# Mutating a nanobody against a DUF4248 protein

Our target is a DUF4248 domain-containing protein from Bacteroidaceae, or possibly one domain of it.

Here is its sequence: MKTEKSMNEMKDEDLRPFHLRTYSKEELAMLYNPATPVTNAIGTLAKWIRGNKALAAELAAVGYNRYRRSFTPLEVSLLVKYLGEP

And here is our starting nanobody: QVQLVESGGGLVQAGGSLRLSCAASGSIDSIKTTGWYRQAPGKQRELVAAITIFGRIDYADSVKGRFTISRGNAKNTVYLQMNSLSVEDTAVYYCAAADQPGGPLAREDDFYDYWGQGTQVTVSS

Predicted complex (target, then binder):
Amino acid sequence: MKTEKSMNEMKDEDLRPFHLRTYSKEELAMLYNPATPVTNAIGTLAKWIRGNKALAAELAAVGYNRYRRSFTPLEVSLLVKYLGEP
Amino acid sequence: QVQLVESGGGLVQAGGSLRLSCAASGSIDSIKTTGWYRQAPGKQRELVAAITIFGRIDYADSVKGRFTISRGNAKNTVYLQMNSLSVEDTAVYYCAAADQPGGPLAREDDFYDYWGQGTQVTVSS
């Protein structure tokens, strides 16, 4: 086993890695609930946000609102903080 | 609906270990958070640990480093490994489940929709 355990080597389970980047609502919702129709997955993610007042407040504090069709990397980091990585 | 059954409680000497299991049956695909609570005589029920299906874990400060919550390979079972037990850990331990992922609010017992009957843990000196 070599010390070139760089960032790439540390994650051989990362063949499908999750990255903190911009996601559309559709894209992220389907990562969290891949076995459901996209409309249902979006609704479920919205329900989870509403049911978690701390998450909702932190999202609002960084400019999130329900009319936007995507999450910024910062908003994705808040979702991961409260829900975990998909 | 969901039923939760705890097991693994019992009598143990201080310094010892126990592993509790929470088995869920029924509509288990709806469960997104499972928590362990405990209630000692004369005290209010308090969170011990919670885990979401996405891997977020919370512990009460009093058990950090001693207790470990984990999910079994089957998604219907959650474990609480309790090490370095002391008399203050004596309580009835309850499993609870909710249909949404928790965060800090998973520390509130009204967050959970389903509760088990409890299992007694008694730590003797």
């Amino acid at each position: 086993m070599k010390t070139e355990k760089s960032m790439n080597e540390m994650k051989d389970e990362d063949l499908r890695p999750f990255h903190l980047r911009t996601y559309s609502k559709e894209e992220l919702a389907m990562l969290y609930n891949p076995a459901t129709p996209v409309t249902n997955a979006i609704g479920t993610l919205a329900k989870w946000i509403r049911g978690n007042k701390a998450l909702a407040a932190e999202l609002a504090a960084v400019g999130y609102n329900r009319y936007r069709r995507s999450f910024t990397p910062l908003e994705v980091s808040l979702l991961v903080k409260y829900l975990g990585e998909p | 609906q969901v039923q939760l059954v705890e097991s693994g409680g019992g009598l143990v000497q201080a310094g010892g270990s126990l592993r509790l299991s929470c088995a869920a049956s029924g509509s288990i695909d709806s469960i997104k958070t499972t928590g362990w609570y405990r209630q000692a005589p004369g005290k209010q029920r308090e969170l011990v640990a919670a885990i979401t299906i996405f891997g977020r874990i919370d512990y009460a400060d009093s058990v950090k480093g001693r207790f470990t919550i984990s999910r079994g390979n089957a998604k219907n079972t959650v474990y609480l490994q309790m090490n370095s037990l002391s008399v203050e850990d004596t309580a009835v331990y309850y499993c609870a489940a909710a249909d949404q992922p928790g965060g800090p609010l998973a520390r509130e017992d009204d967050f959970y929709d389903y509760w088990g009957q409890g299992t007694q843990v008694t730590v003797s000196s």

The target's site combines L31, Y32, W48, G51, A54, K81, Y82 and L83 in helices with N33, N52, G84, E85 and P86 in loops. Numbering runs sequentially along each chain, not by an antibody scheme. Every structure and outcome here is a prediction, and none comes from a binding measurement. The starting nanobody cannot be placed on the target with confidence.

1. Our first mutant makes three changes in the binder's CDR3: P104->V, R107->A and E108->D. Predicted affinity is far higher than at the start. We now have a defined pose, in which D108 forms a salt bridge with the target's K53, while V104 and A107 make no persistent contact. Removing a proline and a positive charge may also help the loop settle, but we cannot divide the credit. All three mutations go forward.

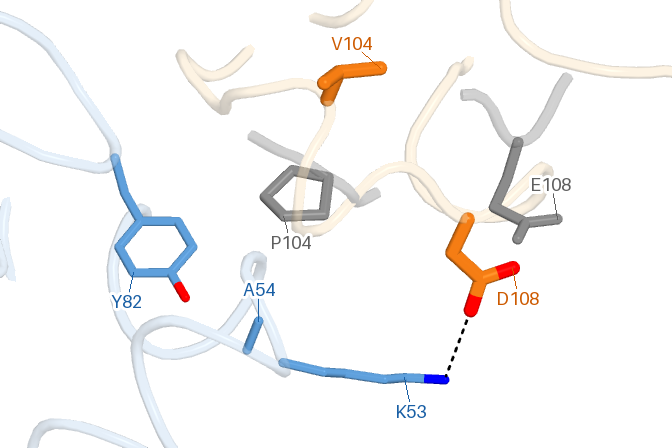
P104->V and E108->D, with old side chains in gray, new ones in orange, and target residues K53, A54 and Y82 in blue. Throughout, dashed lines are the polar contacts of just the one model drawn; the discussion ignores those that don't recur across predictions.

2. G55->D, in CDR2, is predicted to boost binding over the best design so far. Neither glycine nor aspartate holds a contact with the target, so the contacts do not explain the gain. Perhaps replacing a flexible glycine steadies the loop. We keep D55.

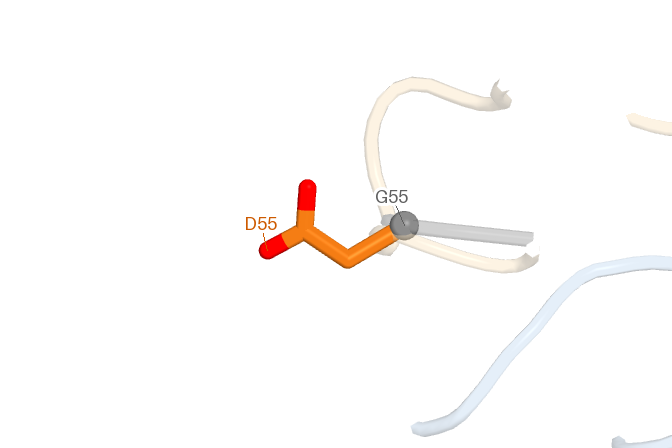
G55->D, with no target residue near enough to draw.

3. On either side of that position come F54->Y and R56->T, and predicted affinity is much lower. F54 had rested against the target's Y32, W48, L83 and G84, while R56 lay against L83 and hydrogen-bonded to the backbone of K81. The mutant has no reliable pose. Burying a hydroxyl could be costly, as could losing arginine's reach. We keep neither change.

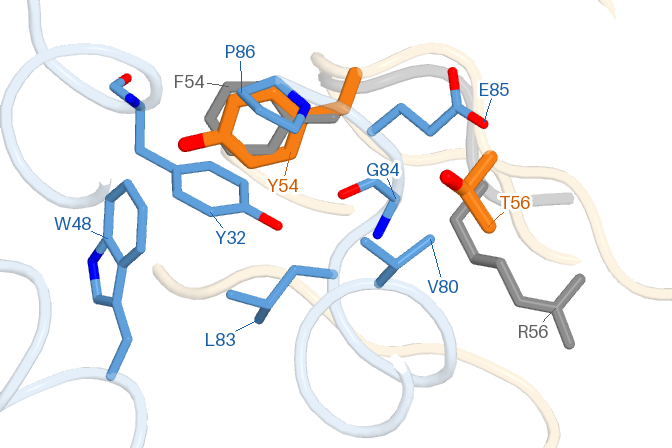
F54->Y and R56->T laid onto the earlier pose, with target residues including Y32, W48, L83 and G84.

4. What about F54->R alone? It is predicted to diminish binding sharply. With the phenyl ring gone from the target's Y32, W48, L83 and G84, the nanobody no longer docks convincingly. A flexible, charged side chain is probably a poor match for this largely nonpolar patch, and F54 stays.

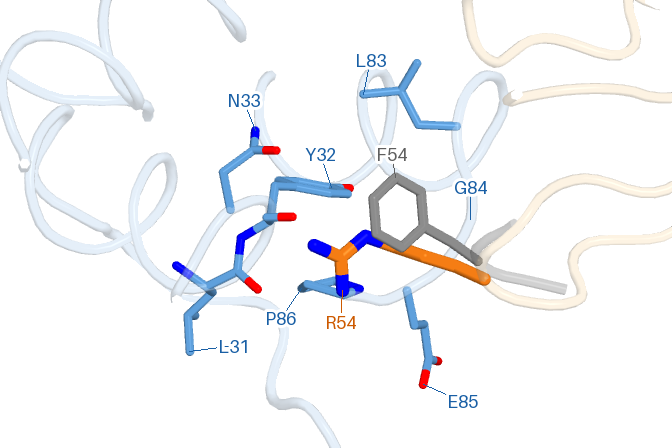
F54->R laid onto the earlier pose, with target residues including L31, Y32, N33 and L83.

5. This mutant combines R56->V in CDR2 with Q100->H and P101->V in CDR3. Predicted affinity is far lower. In the best design so far, Q100 lies against the target's W48 and G51, P101 against W48 and L83, and R56 reaches K81 and L83. Changing all three leaves the pose uncertain. Any of them could be responsible, and none is retained.

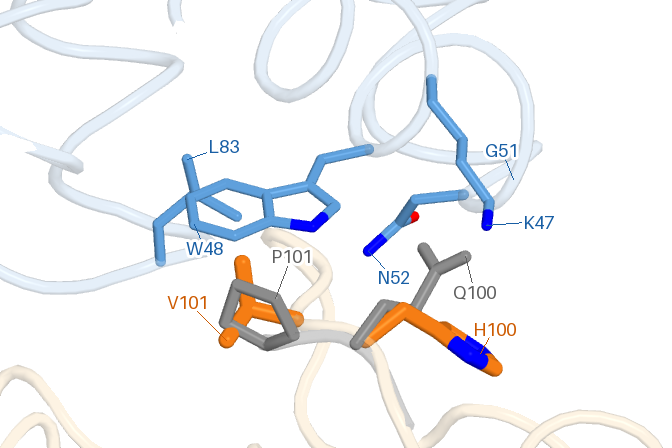
Q100->H and P101->V laid onto the earlier pose, beside target residues K47, W48, G51, N52 and L83.

6. Back in CDR2, F54->W is predicted to diminish binding greatly. Tryptophan keeps phenylalanine's partners on the target, Y32, W48, L83 and G84, and even adds E85 and P86, so the contacts alone don't account for the loss. The larger ring may fit awkwardly, since touching more surface need not mean fitting it better. We stay with phenylalanine.

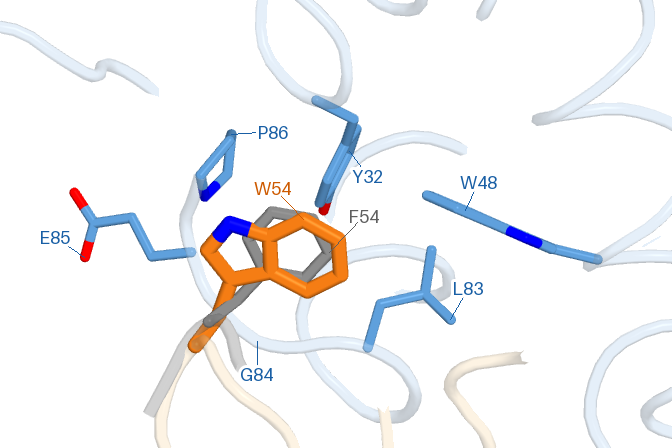
F54->W with target residues Y32, W48, L83, G84, E85 and P86.

7. Next we pair I53->V in CDR2 with A106->I in CDR3, and predicted affinity is higher. Neither position steadily touches the target before or after, but the pose shifts. The binder's K32, in CDR1, now leans on the target's W48, D99 makes a backbone hydrogen bond to W48, and Q100 hydrogen-bonds to N52. In exchange, the binder's T52 loses its hydrogen bond to the L83 backbone, and F54 leaves W48 and L83. These aliphatic changes probably act indirectly, through loop shape. With both, we have a new best design so far.

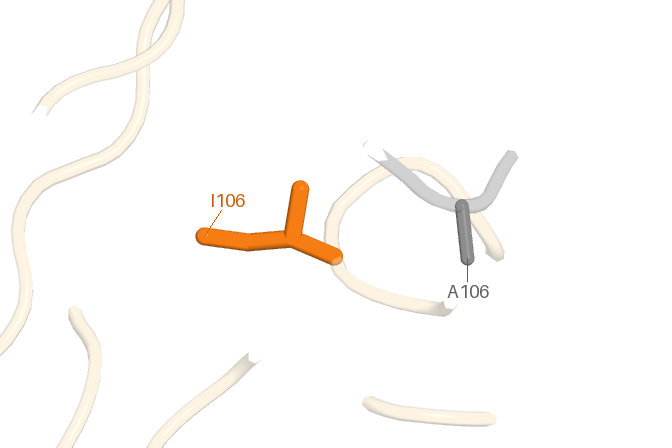
A106->I, with the old binder laid onto the new pose and no target residue close enough to draw.

8. With Q100->S and A107->R, both in CDR3, predicted affinity is much lower. Q100 had both touched the target's W48 and bonded to N52, while A107 had no regular partner. The mutant finds no dependable placement. Serine may be too short for glutamine's two jobs, though restoring the original arginine could also matter. Both mutations are dropped.

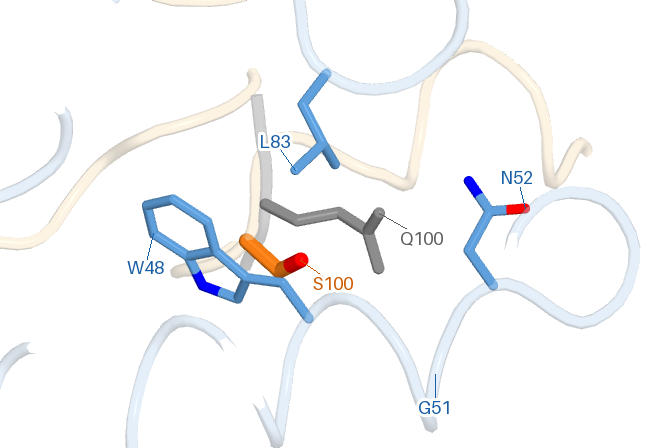
Q100->S with target residues W48, G51, N52 and L83.

9. Further along CDR3, G103->Q and V104->S are together predicted to diminish binding severely. In the best design so far, G103 and V104 form backbone-to-backbone hydrogen bonds with the target's Y82 and K81, respectively, and V104 nestles against both. Now Q103 only grazes N52, and S104 makes no lasting contact. The pose shifts, restoring the T52 bond to L83 and F54's packing against W48 and L83, but losing the D99 and Q100 hydrogen bonds and the contact of the binder's L105 with Y82. Close backbone pairing may need a tiny residue followed by a nonpolar one. We retain G103 and V104.

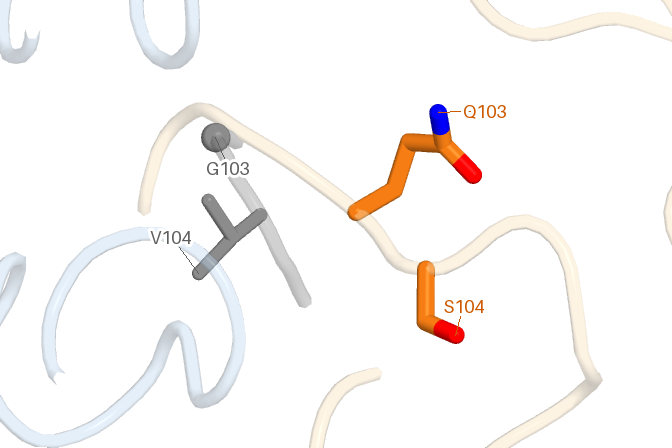
G103->Q and V104->S, with the old binder laid onto the new pose and no target residue within drawing range.

10. D109->E lengthens an acidic CDR3 side chain by one carbon, and predicted affinity is essentially unchanged. Neither residue engages the target consistently, and the charge is conserved, which plausibly explains the tolerance. The best design so far keeps D109.

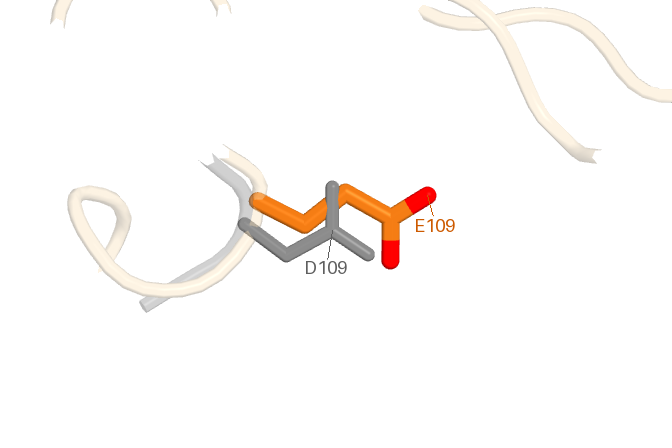
D109->E, with no target residue close enough to show.

11. Now take F54->T in CDR2 with P101->Y in CDR3. The pair is predicted to diminish binding by a wide margin. In the current pose, F54 sits against the target's Y32 and P86, and P101 against W48 and L83. The mutant cannot be placed reliably. Threonine may cover too little surface, or tyrosine may demand too much room. Neither goes forward.

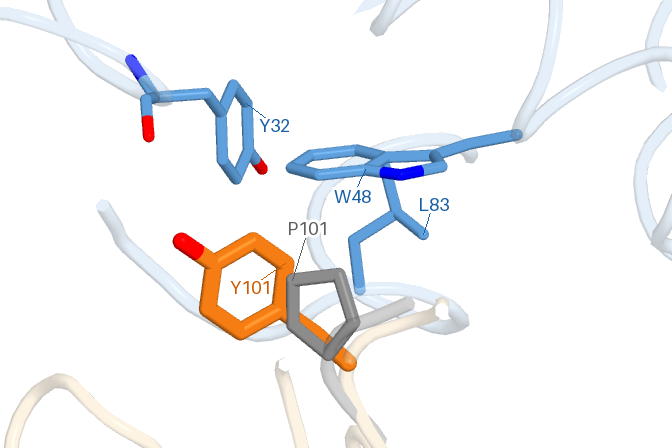
P101->Y laid onto the earlier pose, with target residues Y32, W48 and L83.

12. L105->I swaps one isomer for another in CDR3. Predicted affinity is far lower. Both side chains lie against the target's Y82, so the contacts offer no clear explanation. Isoleucine branches closer to the backbone, which might disturb the loop or its fit against the ring. Leucine stays.

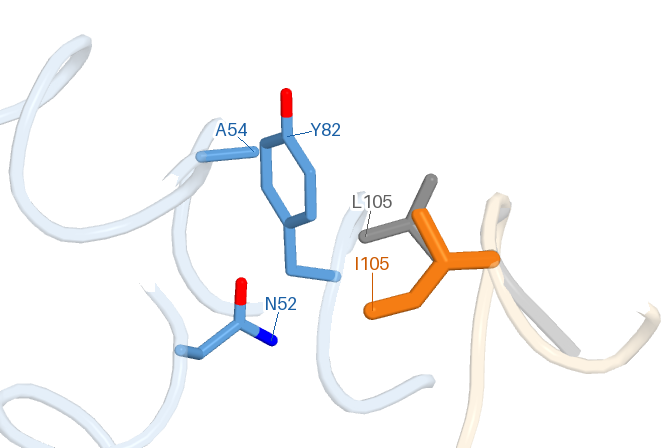
L105->I with target residues N52, A54 and Y82.

13. Q100->E, an amide exchanged for a carboxylate in CDR3, is predicted to diminish binding drastically. Glutamine had lain against the target's W48 and hydrogen-bonded to N52, whereas glutamate yields no trustworthy pose. Their shapes are nearly identical, so the likely trouble is a negative charge beside the tryptophan ring, or the loss of a hydrogen-bond donor. We keep Q100.

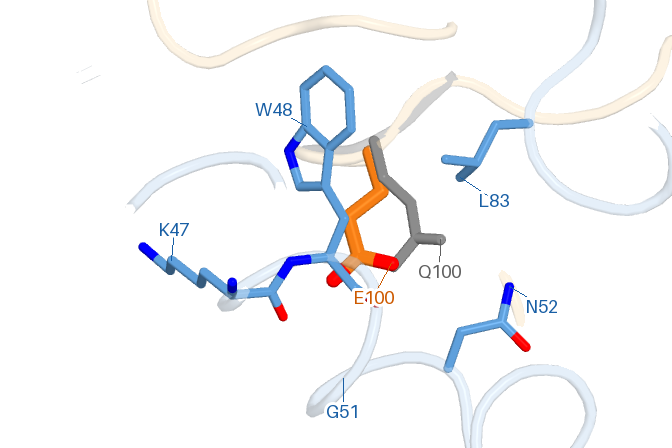
Q100->E laid onto the earlier pose, with target residues K47, W48, G51, N52 and L83.

14. For the CDR3 pair V104->P and L105->F, predicted affinity is much lower. P104 loses valine's hold on the target's K81 and Y82, and F105 merely brushes Y82. As the binder moves, F54 picks up W48 and G84 and R56 bonds to the K81 backbone, but the hydrogen bonds from D99, Q100 and G103 disappear. Proline restricts the backbone and lacks an amide hydrogen, which could spoil the pairing, though the bulkier ring at 105 may contribute. We set this mutant aside.

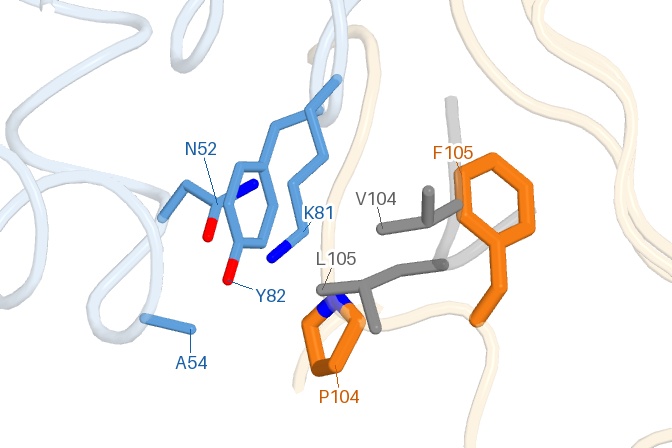
V104->P and L105->F with target residues N52, A54, K81 and Y82.

15. On its own, P101->N in CDR3 is predicted to diminish binding steeply. Proline's ring had fitted against the target's W48 and L83, and with asparagine the placement becomes uncertain. Proline probably supplies both a compact nonpolar surface and a stiff backbone, and asparagine offers neither. P101 remains.

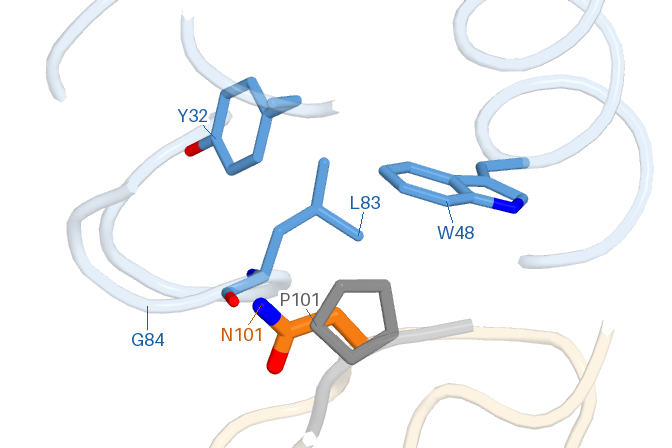
P101->N laid onto the earlier pose, with target residues Y32, W48, L83 and G84.

16. Here G103->Q comes with V104->Y, and predicted affinity is far lower. Q103 hydrogen-bonds to the target's N52 and leans on Y82, but Y104 finds no stable partner, and the backbone pairing is gone. In the shifted pose, T52 bonds to the L83 backbone and F54 meets W48 and G84, while D99 and Q100 lose their hydrogen bonds and L105 leaves Y82. The new contacts apparently cannot replace the old CDR3 arrangement. Neither mutation is kept.

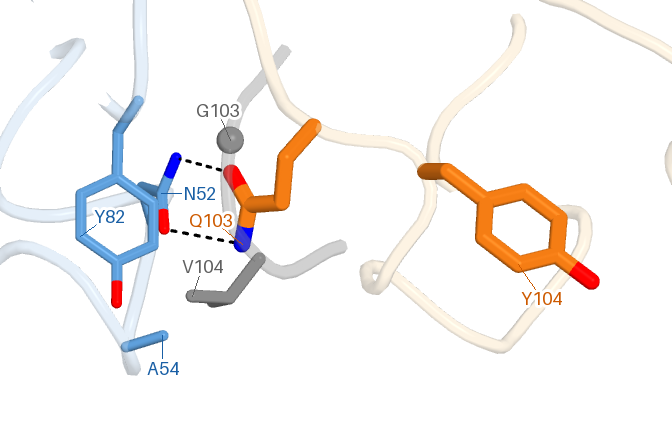
G103->Q and V104->Y, with the old binder laid onto the new pose, beside target residues N52, A54 and Y82.

17. The CDR3 mutations D99->L, V104->L and I106->V are together predicted to diminish binding. L99 only skims the target's W48, where D99 had a backbone hydrogen bond. L104 loses K81 and Y82, and V106 gains just a faint touch on A54. The pose shifts, with T52 bonding to the L83 backbone and F54 meeting W48 and L83, while K32 leaves W48 and the Q100 and G103 hydrogen bonds vanish. Being nonpolar may not suffice at 104, although this mutant cannot isolate that effect. We carry none of these forward.

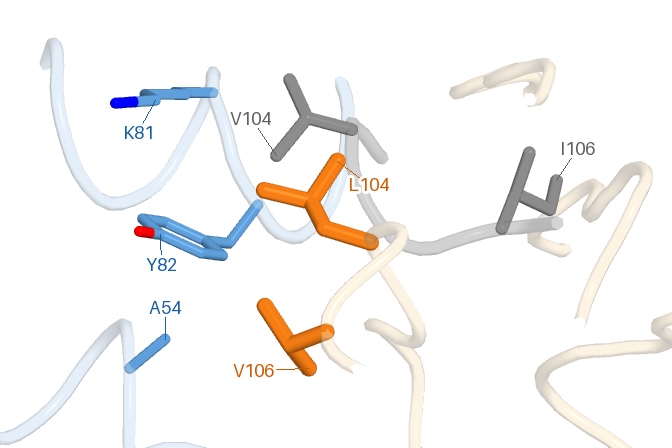
V104->L and I106->V with target residues A54, K81 and Y82.

The best design overall is therefore mutant 7, carrying I53->V, G55->D, P104->V, A106->I, R107->A and E108->D. Its predicted affinity is far higher than the starting nanobody's, and its interface is modelled with moderate confidence.

Here is its sequence: QVQLVESGGGLVQAGGSLRLSCAASGSIDSIKTTGWYRQAPGKQRELVAAITVFDRIDYADSVKGRFTISRGNAKNTVYLQMNSLSVEDTAVYYCAAADQPGGVLIADDDFYDYWGQGTQVTVSS

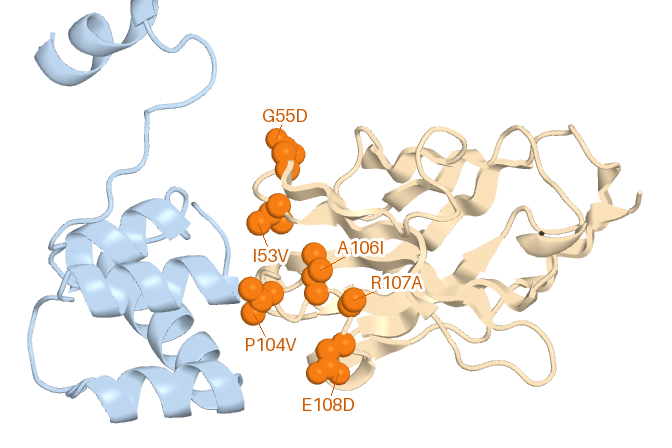
The whole final complex, with the target in pale blue, the binder in pale orange, and side chains that differ from the start as orange spheres.

So what does this target want from a binder? The predictions favor an interface carried mainly by CDR3. Around the target's W48, they favor a neutral glutamine at binder position 100, which also reaches N52, and a compact proline at 101, which also meets L83. The binder's K32 and a backbone hydrogen bond from D99 complete that patch. Along the target's K81 and Y82, they favor backbone pairing through glycine at 103 and a small, branched valine at 104, followed by leucine at 105. The case for 103 and 104 rests on combined mutations. In CDR2, they favor phenylalanine at 54, against the target's Y32 and P86.

The predictions argue against a positive charge or a larger ring at 54, a negative charge at 100, a polar replacement at 101, and anything that pulls 103 and 104 off the target's backbone. Even isoleucine for leucine at 105 is costly. Positions with no steady contact, such as 55 and the pair 53 and 106, deserve attention too, because changes there can still raise predicted affinity.